Editing a nanobody against a DUF2917 domain

A patch of short strands and loops poses an awkward chemical problem. Its exposed hydrocarbon is best hidden from water, but the backbone and charged groups alongside it give up water only at a cost, so a binder has to cover the one while accommodating the other. Such a patch was the site here, on a DUF2917 domain-containing protein from Roseateles, and the binder was a nanobody of 115 residues.

Target sequence: MDSTITRTEITALPGSQRQQLELPASAASQLLKLRPGQRLLVQVSQGCLWLTRDGHLDDIFLPRGAQLQLQQAGNYRLGAFGPADAAVITSAL

Starting nanobody: QVQLQESGGGLVQAGGSLRLSCAVSGINVKLFFMYWYRQAPGKQRELVAIIALDGEPFYADSAKGRFTISRDNTKNTVYLQMDNLKPEDTAVYYCNAQRGFDEYWGQGTQVTVSS

The two are predicted to dock like this:
Amino acid sequence: MDSTITRTEITALPGSQRQQLELPASAASQLLKLRPGQRLLVQVSQGCLWLTRDGHLDDIFLPRGAQLQLQQAGNYRLGAFGPADAAVITSAL
Amino acid sequence: QVQLQESGGGLVQAGGSLRLSCAVSGINVKLFFMYWYRQAPGKQRELVAIIALDGEPFYADSAKGRFTISRDNTKNTVYLQMDNLKPEDTAVYYCNAQRGFDEYWGQGTQVTVSS
């Protein structure tokens, strides 16, 4: 199934709120749009995150316990790597 | 200076086994997420396996049930045991270490599986 048709868009929340994002292994990737000036901490709480950024070829794989700070505006696609579901916690900086 | 040096590759018949090693100096493997990637000629580099800080492994579908990643903290070395090898496993295999903004790559070891 084409993941772009079934995607859910997620916009980074303002302030220092934390959000938990469930990433089922059976679902299409979820779109996270990061606006200019926004910074987001992504912490992997379950499974392994498969992260891509539109227009870039490098896939990023982050297992449970890893984290990544997103600082460049763009469209990011988040999904689970492997058969297990993933989950991440996002925090606005 | 950080070095990741892979070894253990070679020529093996289909159905055979190989054990790859990634000897690491300059960092402690227990503090890094450790990865194995592979790249076949004309193809993009693809993930094979990950071992997280707590030792939890993650595998690509192509590796599940046949490959086992492990880590020996006393030898500062990461391993990839590859069983039931197939010709499509032919590739250069790379060790990779990541933590925060730090990322290090090895130079790779060739694995060739003949039919």
């Amino acid at each position: 199934m084409d993941s772009t048709i079934t995607r859910t868009e997620i916009t980074a929340l303002p302030g220092s709120q934390r959000q938990q994002l469930e990433l089922p292994a059976s679902a299409a990737s979820q779109l996270l749009k990061l606006r200019p000036g926004q910074r987001l901490l992504v912490q992997v709480s379950q499974g392994c995150l498969w992260l891509t950024r539109d227009g870039h070829l490098d896939d990023i794989f982050l297992p449970r316990g890893a984290q990544l700070q997103l600082q460049q505006a763009g469209n990011y696609r988040l999904g689970a790597f492997g058969p297990a579901d993933a989950a991440v916690i996002t925090s606005a900086l | 200076q950080v070095q990741l040096q892979e070894s253990g590759g070679g020529l093996v018949q289909a159905g055979g086994s190989l054990r790859l090693s990634c000897a690491v100096s300059g960092i402690n493997v227990k503090l890094f997420f450790m990865y194995w990637y592979r790249q076949a000629p004309g193809k993009q580099r693809e993930l094979v396996a990950i071992i997280a800080l707590d030792g939890e492994p993650f595998y690509a579908d192509s590796a599940k049930g046949r490959f086992t990643i492990s880590r020996d903290n006393t030898k500062n070395t990461v391993y990839l045991q590859m069983d039931n090898l197939k010709p499509e496993d032919t590739a250069v295999y790379y060790c990779n270490a990541q933590r925060g903004f730090d990322e290090y790559w090895g130079q790779g070891t060739q694995v060739t599986v003949s039919s």

All structures and binding outcomes described here were computational predictions, and none was measured. Residues are numbered sequentially along each chain, without an antibody numbering scheme.

In the starting model, the binder's Phe33 and Tyr35 in CDR1, Leu47 in the framework, and Ile50, Ala52 and Phe58 in CDR2 gathered around the target's Phe61 and Pro63. The binder's Asp54 and Glu56 paired with the target's Arg64. A script chose the edits, and each trial was built on and compared with the best design so far, called the reference.

Trial 1 was F58Y, which added a hydroxyl to a binder ring lying against the target's Gly47, Cys48 and Pro63. The edit left predicted affinity about unchanged and was not kept. Tyr58 retained those contacts, reached the target's Phe81 and hydrogen-bonded to the backbone of Gly47. The new bond may only have repaid the cost of taking the hydroxyl out of water.

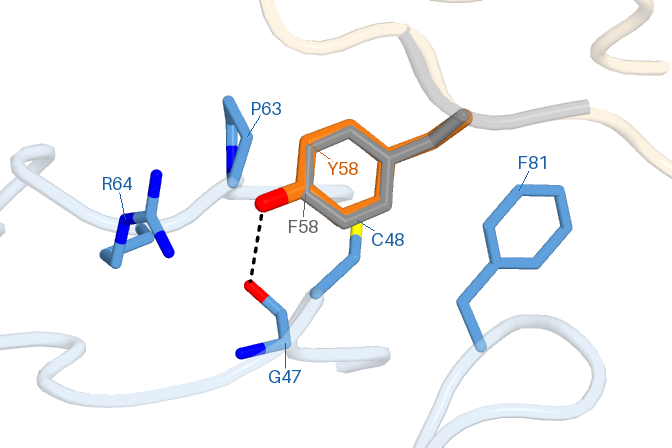
F58Y near the target's Gly47, Cys48, Pro63 and Phe81, with the old side chain gray, the new one orange and target residues blue. Here and below, any dashes link polar atoms that lie close in one sampled model; a bond that most other predictions lack is treated as absent in the text.

Trial 2, Y35F, removed a hydroxyl. The binder's Tyr35 had rested on the target's Phe61 and hydrogen-bonded to that residue's backbone. The modelled interface came out far worse than the reference's, and the variant could not be placed on the target with confidence. Since phenylalanine preserves the ring, the likely loss was the hydrogen bond, which may fix the binder's position along the target strand.

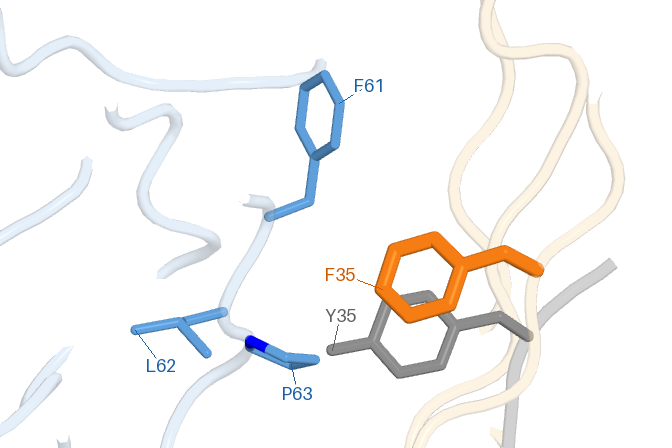
Y35F beside the target's Phe61, Leu62 and Pro63.

Trial 3 combined Y35T with D54S, replacing both the tyrosine on the target's Phe61 and an aspartate that formed a salt bridge with the target's Arg64. Once these edits were made, the predicted grip was far looser, with no reliable binding arrangement. Threonine has a hydroxyl, but probably on too short a side chain to reach where tyrosine did. The lost charge could also have contributed.

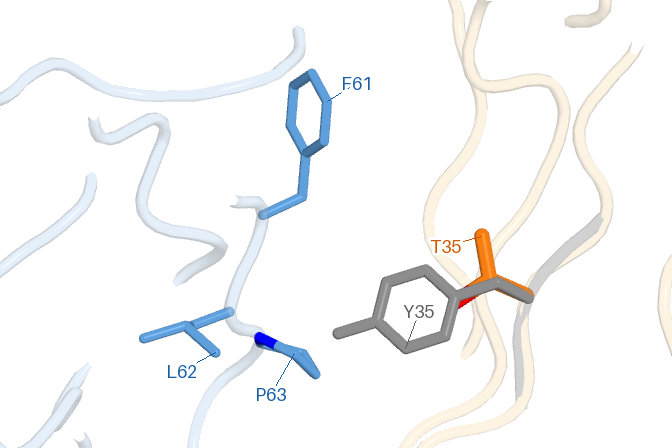
Y35T superposed on the reference pose, near the target's Phe61, Leu62 and Pro63.

Trial 4 paired F58W with Y59E. The binder's Phe58 lay on the target's Gly47, Cys48 and Pro63, while its Tyr59 only grazed the target's Phe81. Had the pair been adopted, the target was predicted to be held far more weakly. No convincing complex emerged. Tryptophan may have been too bulky, or glutamate unwelcome near a nonpolar ring, but the trial could not separate the two.

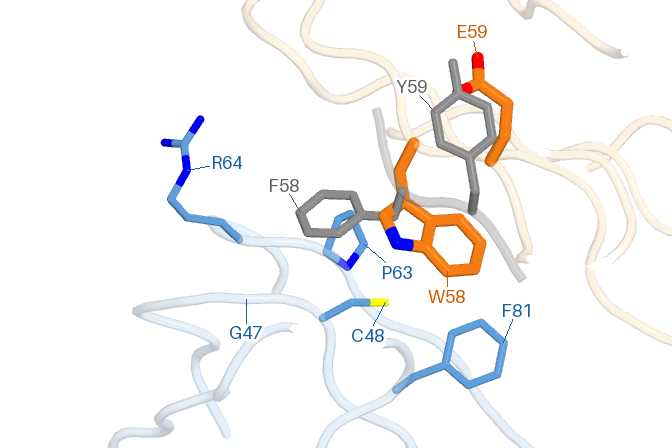
F58W and Y59E with the target's Gly47, Cys48, Pro63, Arg64 and Phe81.

Trial 5 made Y35N and D54N, putting amides in place of the binder's contacts with the target's Phe61 and Arg64. With these edits, the binder was expected to bind far less tightly, and its position became uncertain. Asparagine can donate a hydrogen bond but lacks tyrosine's reach and ring. That offered a plausible explanation, although the second edit again prevented a clean attribution.

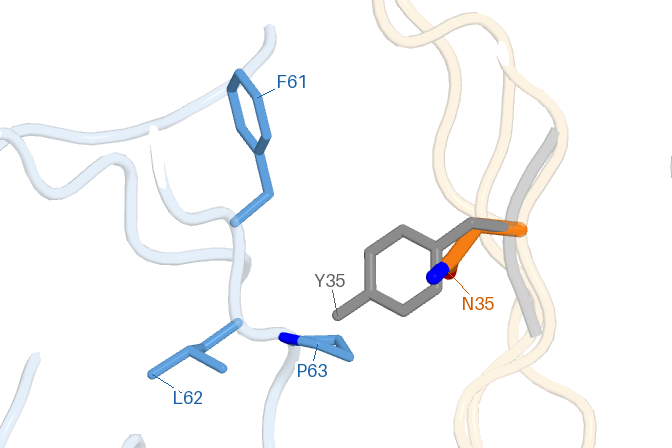
Y35N superposed on the reference pose, beside the target's Phe61, Leu62 and Pro63.

Trial 6, F58I, exchanged the ring over the target's Gly47, Cys48 and Pro63 for a branched aliphatic side chain. Predicted affinity stayed about level, so the reference stood. Ile58 touched the target's Cys48 and Phe81, and the binder's Glu56 lost its salt bridge to Arg64. Position 58 apparently needed no aromatic ring, and that salt bridge seemed dispensable.

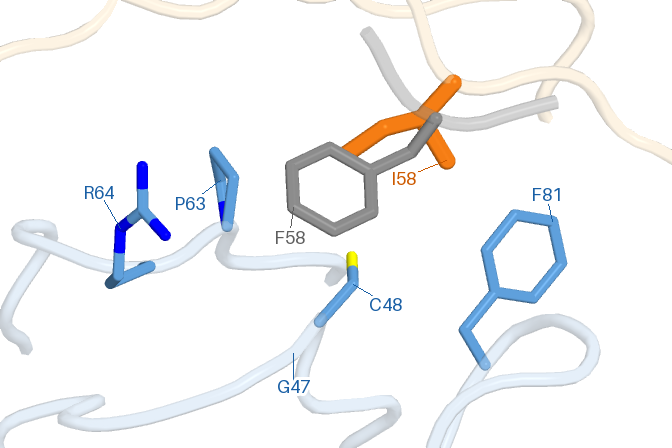
F58I among the target's Gly47, Cys48, Pro63, Arg64 and Phe81.

Trial 7 was D54Q alone, neutralizing the binder aspartate paired with the target's Arg64. The interface was predicted to be about as good as the reference's, and the edit was set aside. Gln54 made no lasting target contact. Exposed salt bridges often contribute little because water serves both charges well. This also made position 35 the likelier source of trouble in trials 3 and 5.

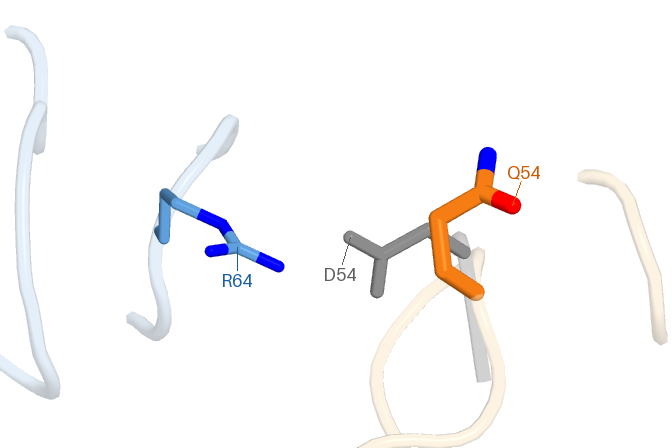
D54Q and the target's Arg64.

Trial 8, Y35W, put a larger ring system where the binder's tyrosine met both the side chain and backbone of the target's Phe61. Once it was in place, the modelled grip was far looser, and no trustworthy pose was found. Tryptophan offers an aromatic face and a hydrogen-bond donor, but in a different geometry. Taken together, the replacements suggested that this position needed tyrosine's particular shape and hydroxyl placement.

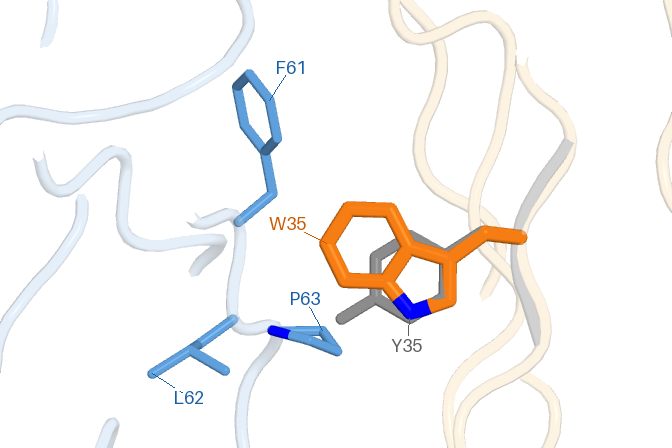
Y35W superposed on the reference pose, next to the target's Phe61, Leu62 and Pro63.

Trial 9, I50A, cut back a binder side chain that pressed against the target's Pro63. Had it been adopted, the predicted hold would have been far weaker. The variant had no dependable placement on the target. Proline presents a small hydrocarbon surface, and alanine probably left a gap beside it, in the middle of the interface.

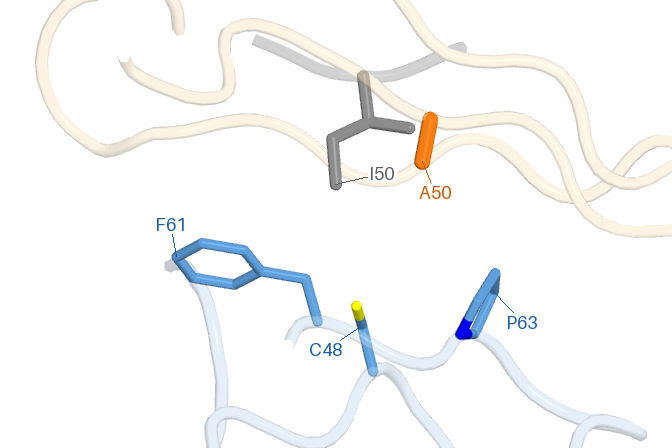
I50A with the target's Cys48, Phe61 and Pro63.

Trial 10 was Q98Y in CDR3, where the binder's glutamine had no persistent contact with the target. With this edit, the binder was expected to bind more tightly, and the variant became the reference. Tyr98 lay against the target's Leu62 and hydrogen-bonded to the backbone of its Gln67. The gain probably came from the combination seen at Tyr35, with a ring covering a nonpolar side chain and a hydrogen bond satisfying nearby backbone.

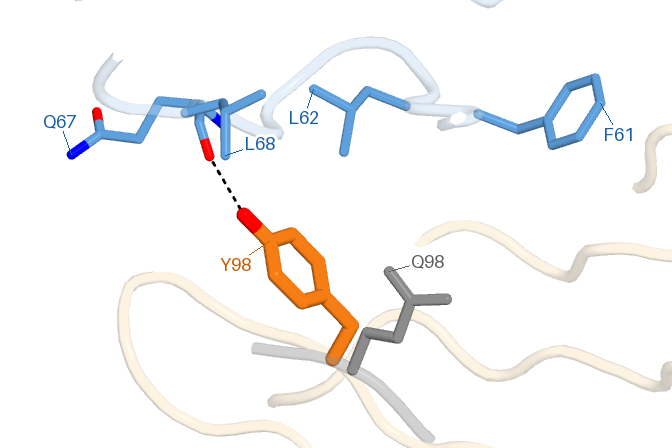
Q98Y near the target's Phe61, Leu62, Gln67 and Leu68.

Trial 11 joined F33W to I50L. The binder's Phe33 covered the target's Pro63, Gly65 and Ala66, and Ile50 also met Pro63. Together the edits lowered predicted affinity sharply and left the binding mode unresolved. A larger ring and a shifted branch point could each have spoiled the fit around the proline, so neither could be blamed individually.

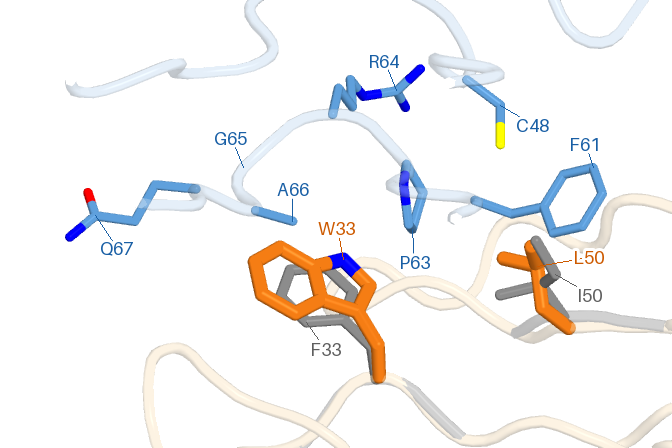
F33W and I50L superposed on the reference pose, around the target's Phe61, Pro63, Gly65 and Ala66.

Trial 12 combined E56T with F58Y. The binder's Glu56 paired with the target's Arg64, and Phe58 now touched the target's Gly47, Cys48, Pro63 and Phe81. The computed interface was roughly equal to the reference's, and the pair was not kept. Thr56 had no regular target partner, while Tyr58 kept the packing and again bonded to the Gly47 backbone. Both changes seemed to matter little, in line with trials 1 and 6.

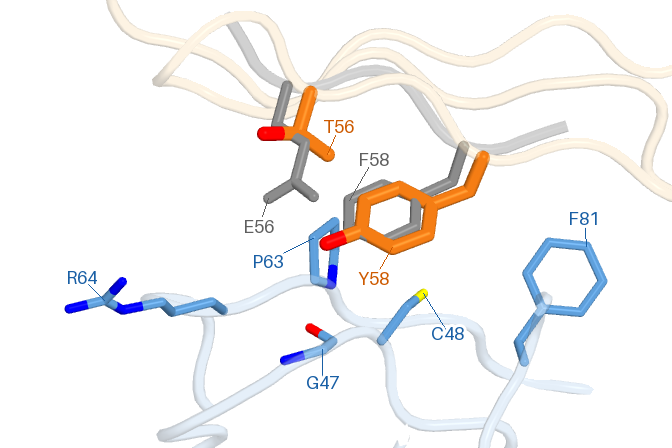
E56T and F58Y near the target's Gly47, Cys48, Pro63, Arg64 and Phe81.

Trial 13, Y98P, replaced the binder tyrosine that touched the target's Leu62 and the backbone of Gln67. Once the edit was made, the predicted grip was far looser, and the model settled on no credible complex. Glutamine had been tolerated here without a steady contact, so lost contacts were probably only part of the cause. Proline's constrained backbone may also have distorted the base of CDR3.

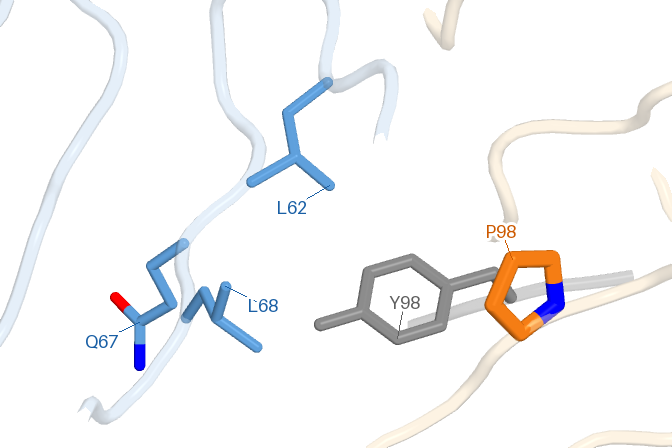
Y98P superposed on the reference pose, beside the target's Leu62, Gln67 and Leu68.

Trial 14 made F58Y and G100F. The binder's Phe58 sat against the target's Gly47, Cys48, Pro63 and Phe81, whereas Gly100 had no consistent contact. Should the pair be adopted, the prediction ran, the target would be held more tightly, and both edits entered the reference. Tyr58 touched just Cys48 and Pro63, while Phe100 spread across the target's Leu41, Gln67, Leu68 and Gln69. That added coverage was a plausible explanation, given the earlier neutral results for F58Y, but G100F was never tried alone.

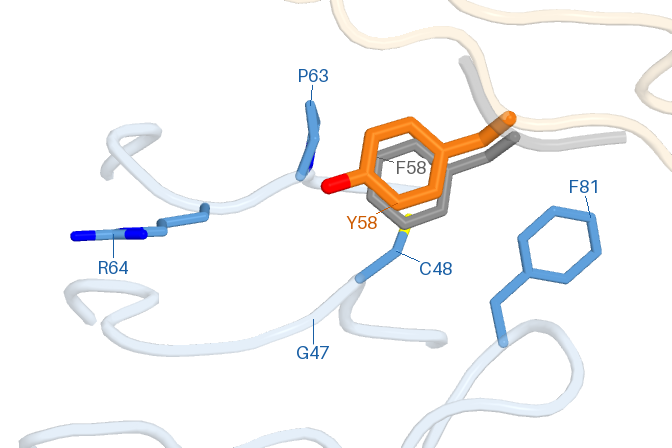
F58Y with the target's Gly47, Cys48, Pro63, Arg64 and Phe81.

Trial 15, F32Y, added a hydroxyl to a CDR1 residue that did not steadily engage the target. With it, the binder was expected to bind about as tightly, and the reference was retained. Tyr32 found no partner either, presumably because it was too far from the target.

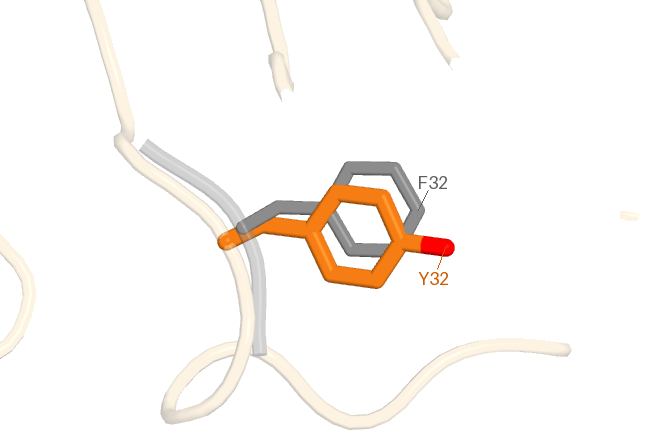
F32Y, with no target residue close enough to be drawn.

Trial 16 paired P57T with Y59F. The binder's Pro57 had no stable target contact, and Tyr59 merely brushed the target's Phe81. The edits made little difference to predicted affinity and were not carried forward. Thr57 stayed uninvolved and Phe59 still skimmed Phe81, suggesting that this margin of the interface tolerated modest changes.

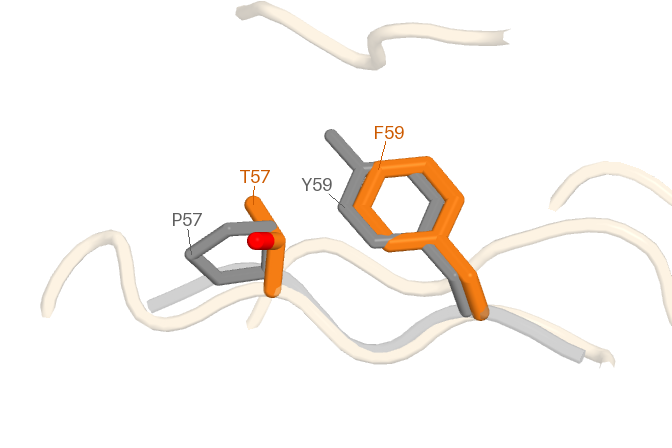
P57T and Y59F, with no target residue near enough to show.

Trial 17 combined K30S with F101P. The binder's Lys30 made no sustained contact, while Phe101 leaned on the target's Gln69. The predicted interface was better than the reference's, and both edits were kept. Neither Ser30 nor Pro101 held a target contact, and the binder's Phe100 lost touch with the target's Leu41 and Leu68. The contacts did not explain this gain. Proline may have stiffened CDR3 in a useful shape, but the edits were not separated.

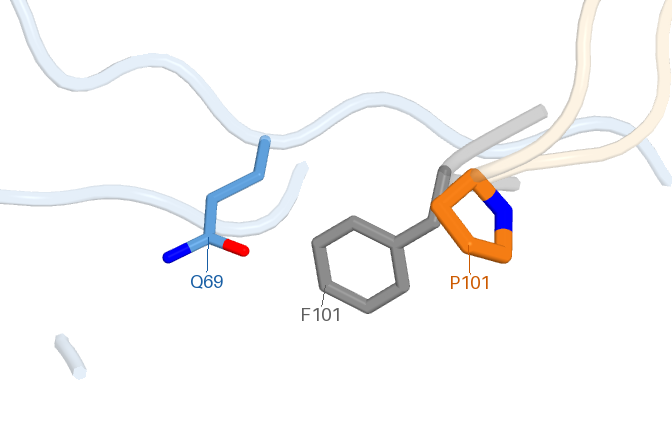
F101P beside the target's Gln69.

Trial 18, I50V, removed one carbon from the binder side chain lying on the target's Pro63. Once it was made, the binder was predicted to grip more loosely, and the reference stayed. Val50 still touched Pro63, and the binder's Tyr58 gained a hydrogen bond to the target's Gly47 backbone. The milder loss than with alanine suggested that this position rewarded filling the available space, and the extra bond evidently did not compensate.

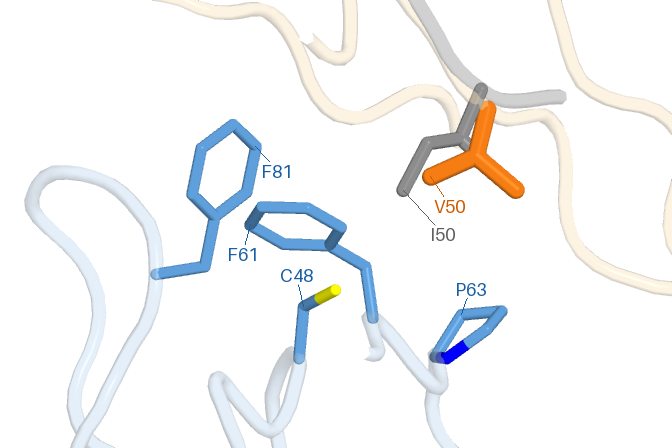
I50V among the target's Cys48, Phe61, Pro63 and Phe81.

Trial 19 made Y98F and F100G. The binder's Tyr98 touched the target's Leu62 and bonded to the Gln67 backbone, and Phe100 lay over the target's Gln67 and Gln69. Had these edits been adopted, the predicted hold would have been far weaker. The binder took a different pose, with Phe98 against the target's Arg18 and Ile89 and Gly100 scarcely reaching its Gln20. Losing a hydroxyl and a ring together probably unseated CDR3, though their shares remained unknown.

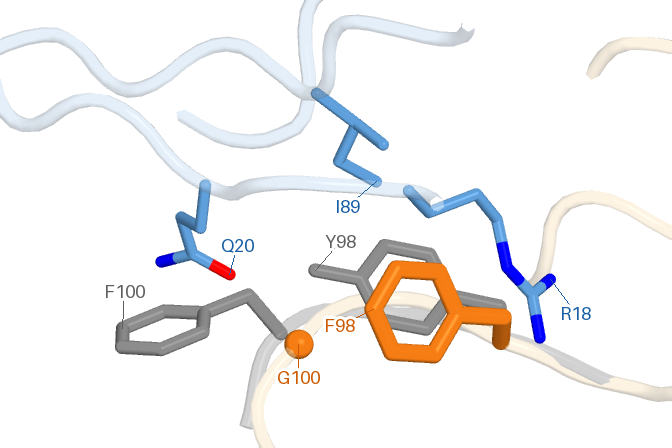
Y98F and F100G near the target's Arg18, Gln20 and Ile89, with the reference binder superposed on the variant's pose.

The best design overall came from trial 17 and carried K30S, F58Y, Q98Y, G100F and F101P. It was predicted to bind far better than the starting nanobody, with a confidently modelled interface.

Final nanobody: QVQLQESGGGLVQAGGSLRLSCAVSGINVSLFFMYWYRQAPGKQRELVAIIALDGEPYYADSAKGRFTISRDNTKNTVYLQMDNLKPEDTAVYYCNAYRFPDEYWGQGTQVTVSS

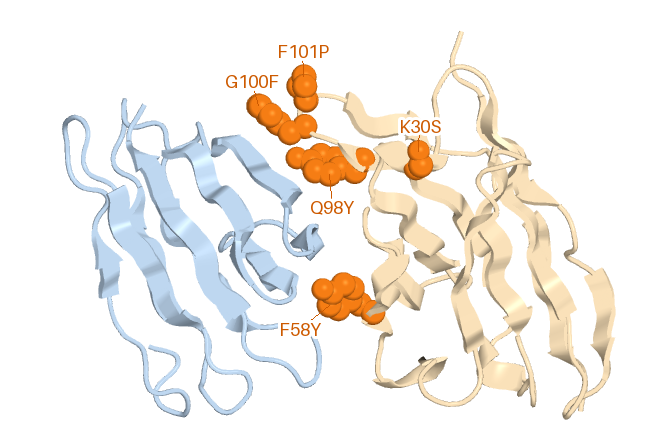
The final complex, with the target pale blue, the binder pale orange and the side chains that differ from the start as orange spheres.

For this target, the predictions favored close nonpolar packing along the stretch from Phe61 to Gln69, secured by hydrogen bonds to its backbone. On the binder, that meant tyrosine at 35 for the target's Phe61, isoleucine at 50 for its Pro63, and tyrosine at 98 for its Leu62 and Gln67. The best design also laid Phe100 over the target's Gln67 and Gln69, and kept Phe33, Leu47 and Ala52 around the central patch, although their individual contributions were not isolated. Binder position 58 accepted phenylalanine, tyrosine or isoleucine, and either salt bridge to the target's Arg64 could be given up singly.

The predictions argued against replacing the binder's Tyr35, shrinking Ile50, putting proline at 98, or removing the Tyr98 hydroxyl and Phe100 ring together. Tryptophan at 33 or 58 also warranted caution, though each appeared only alongside another edit.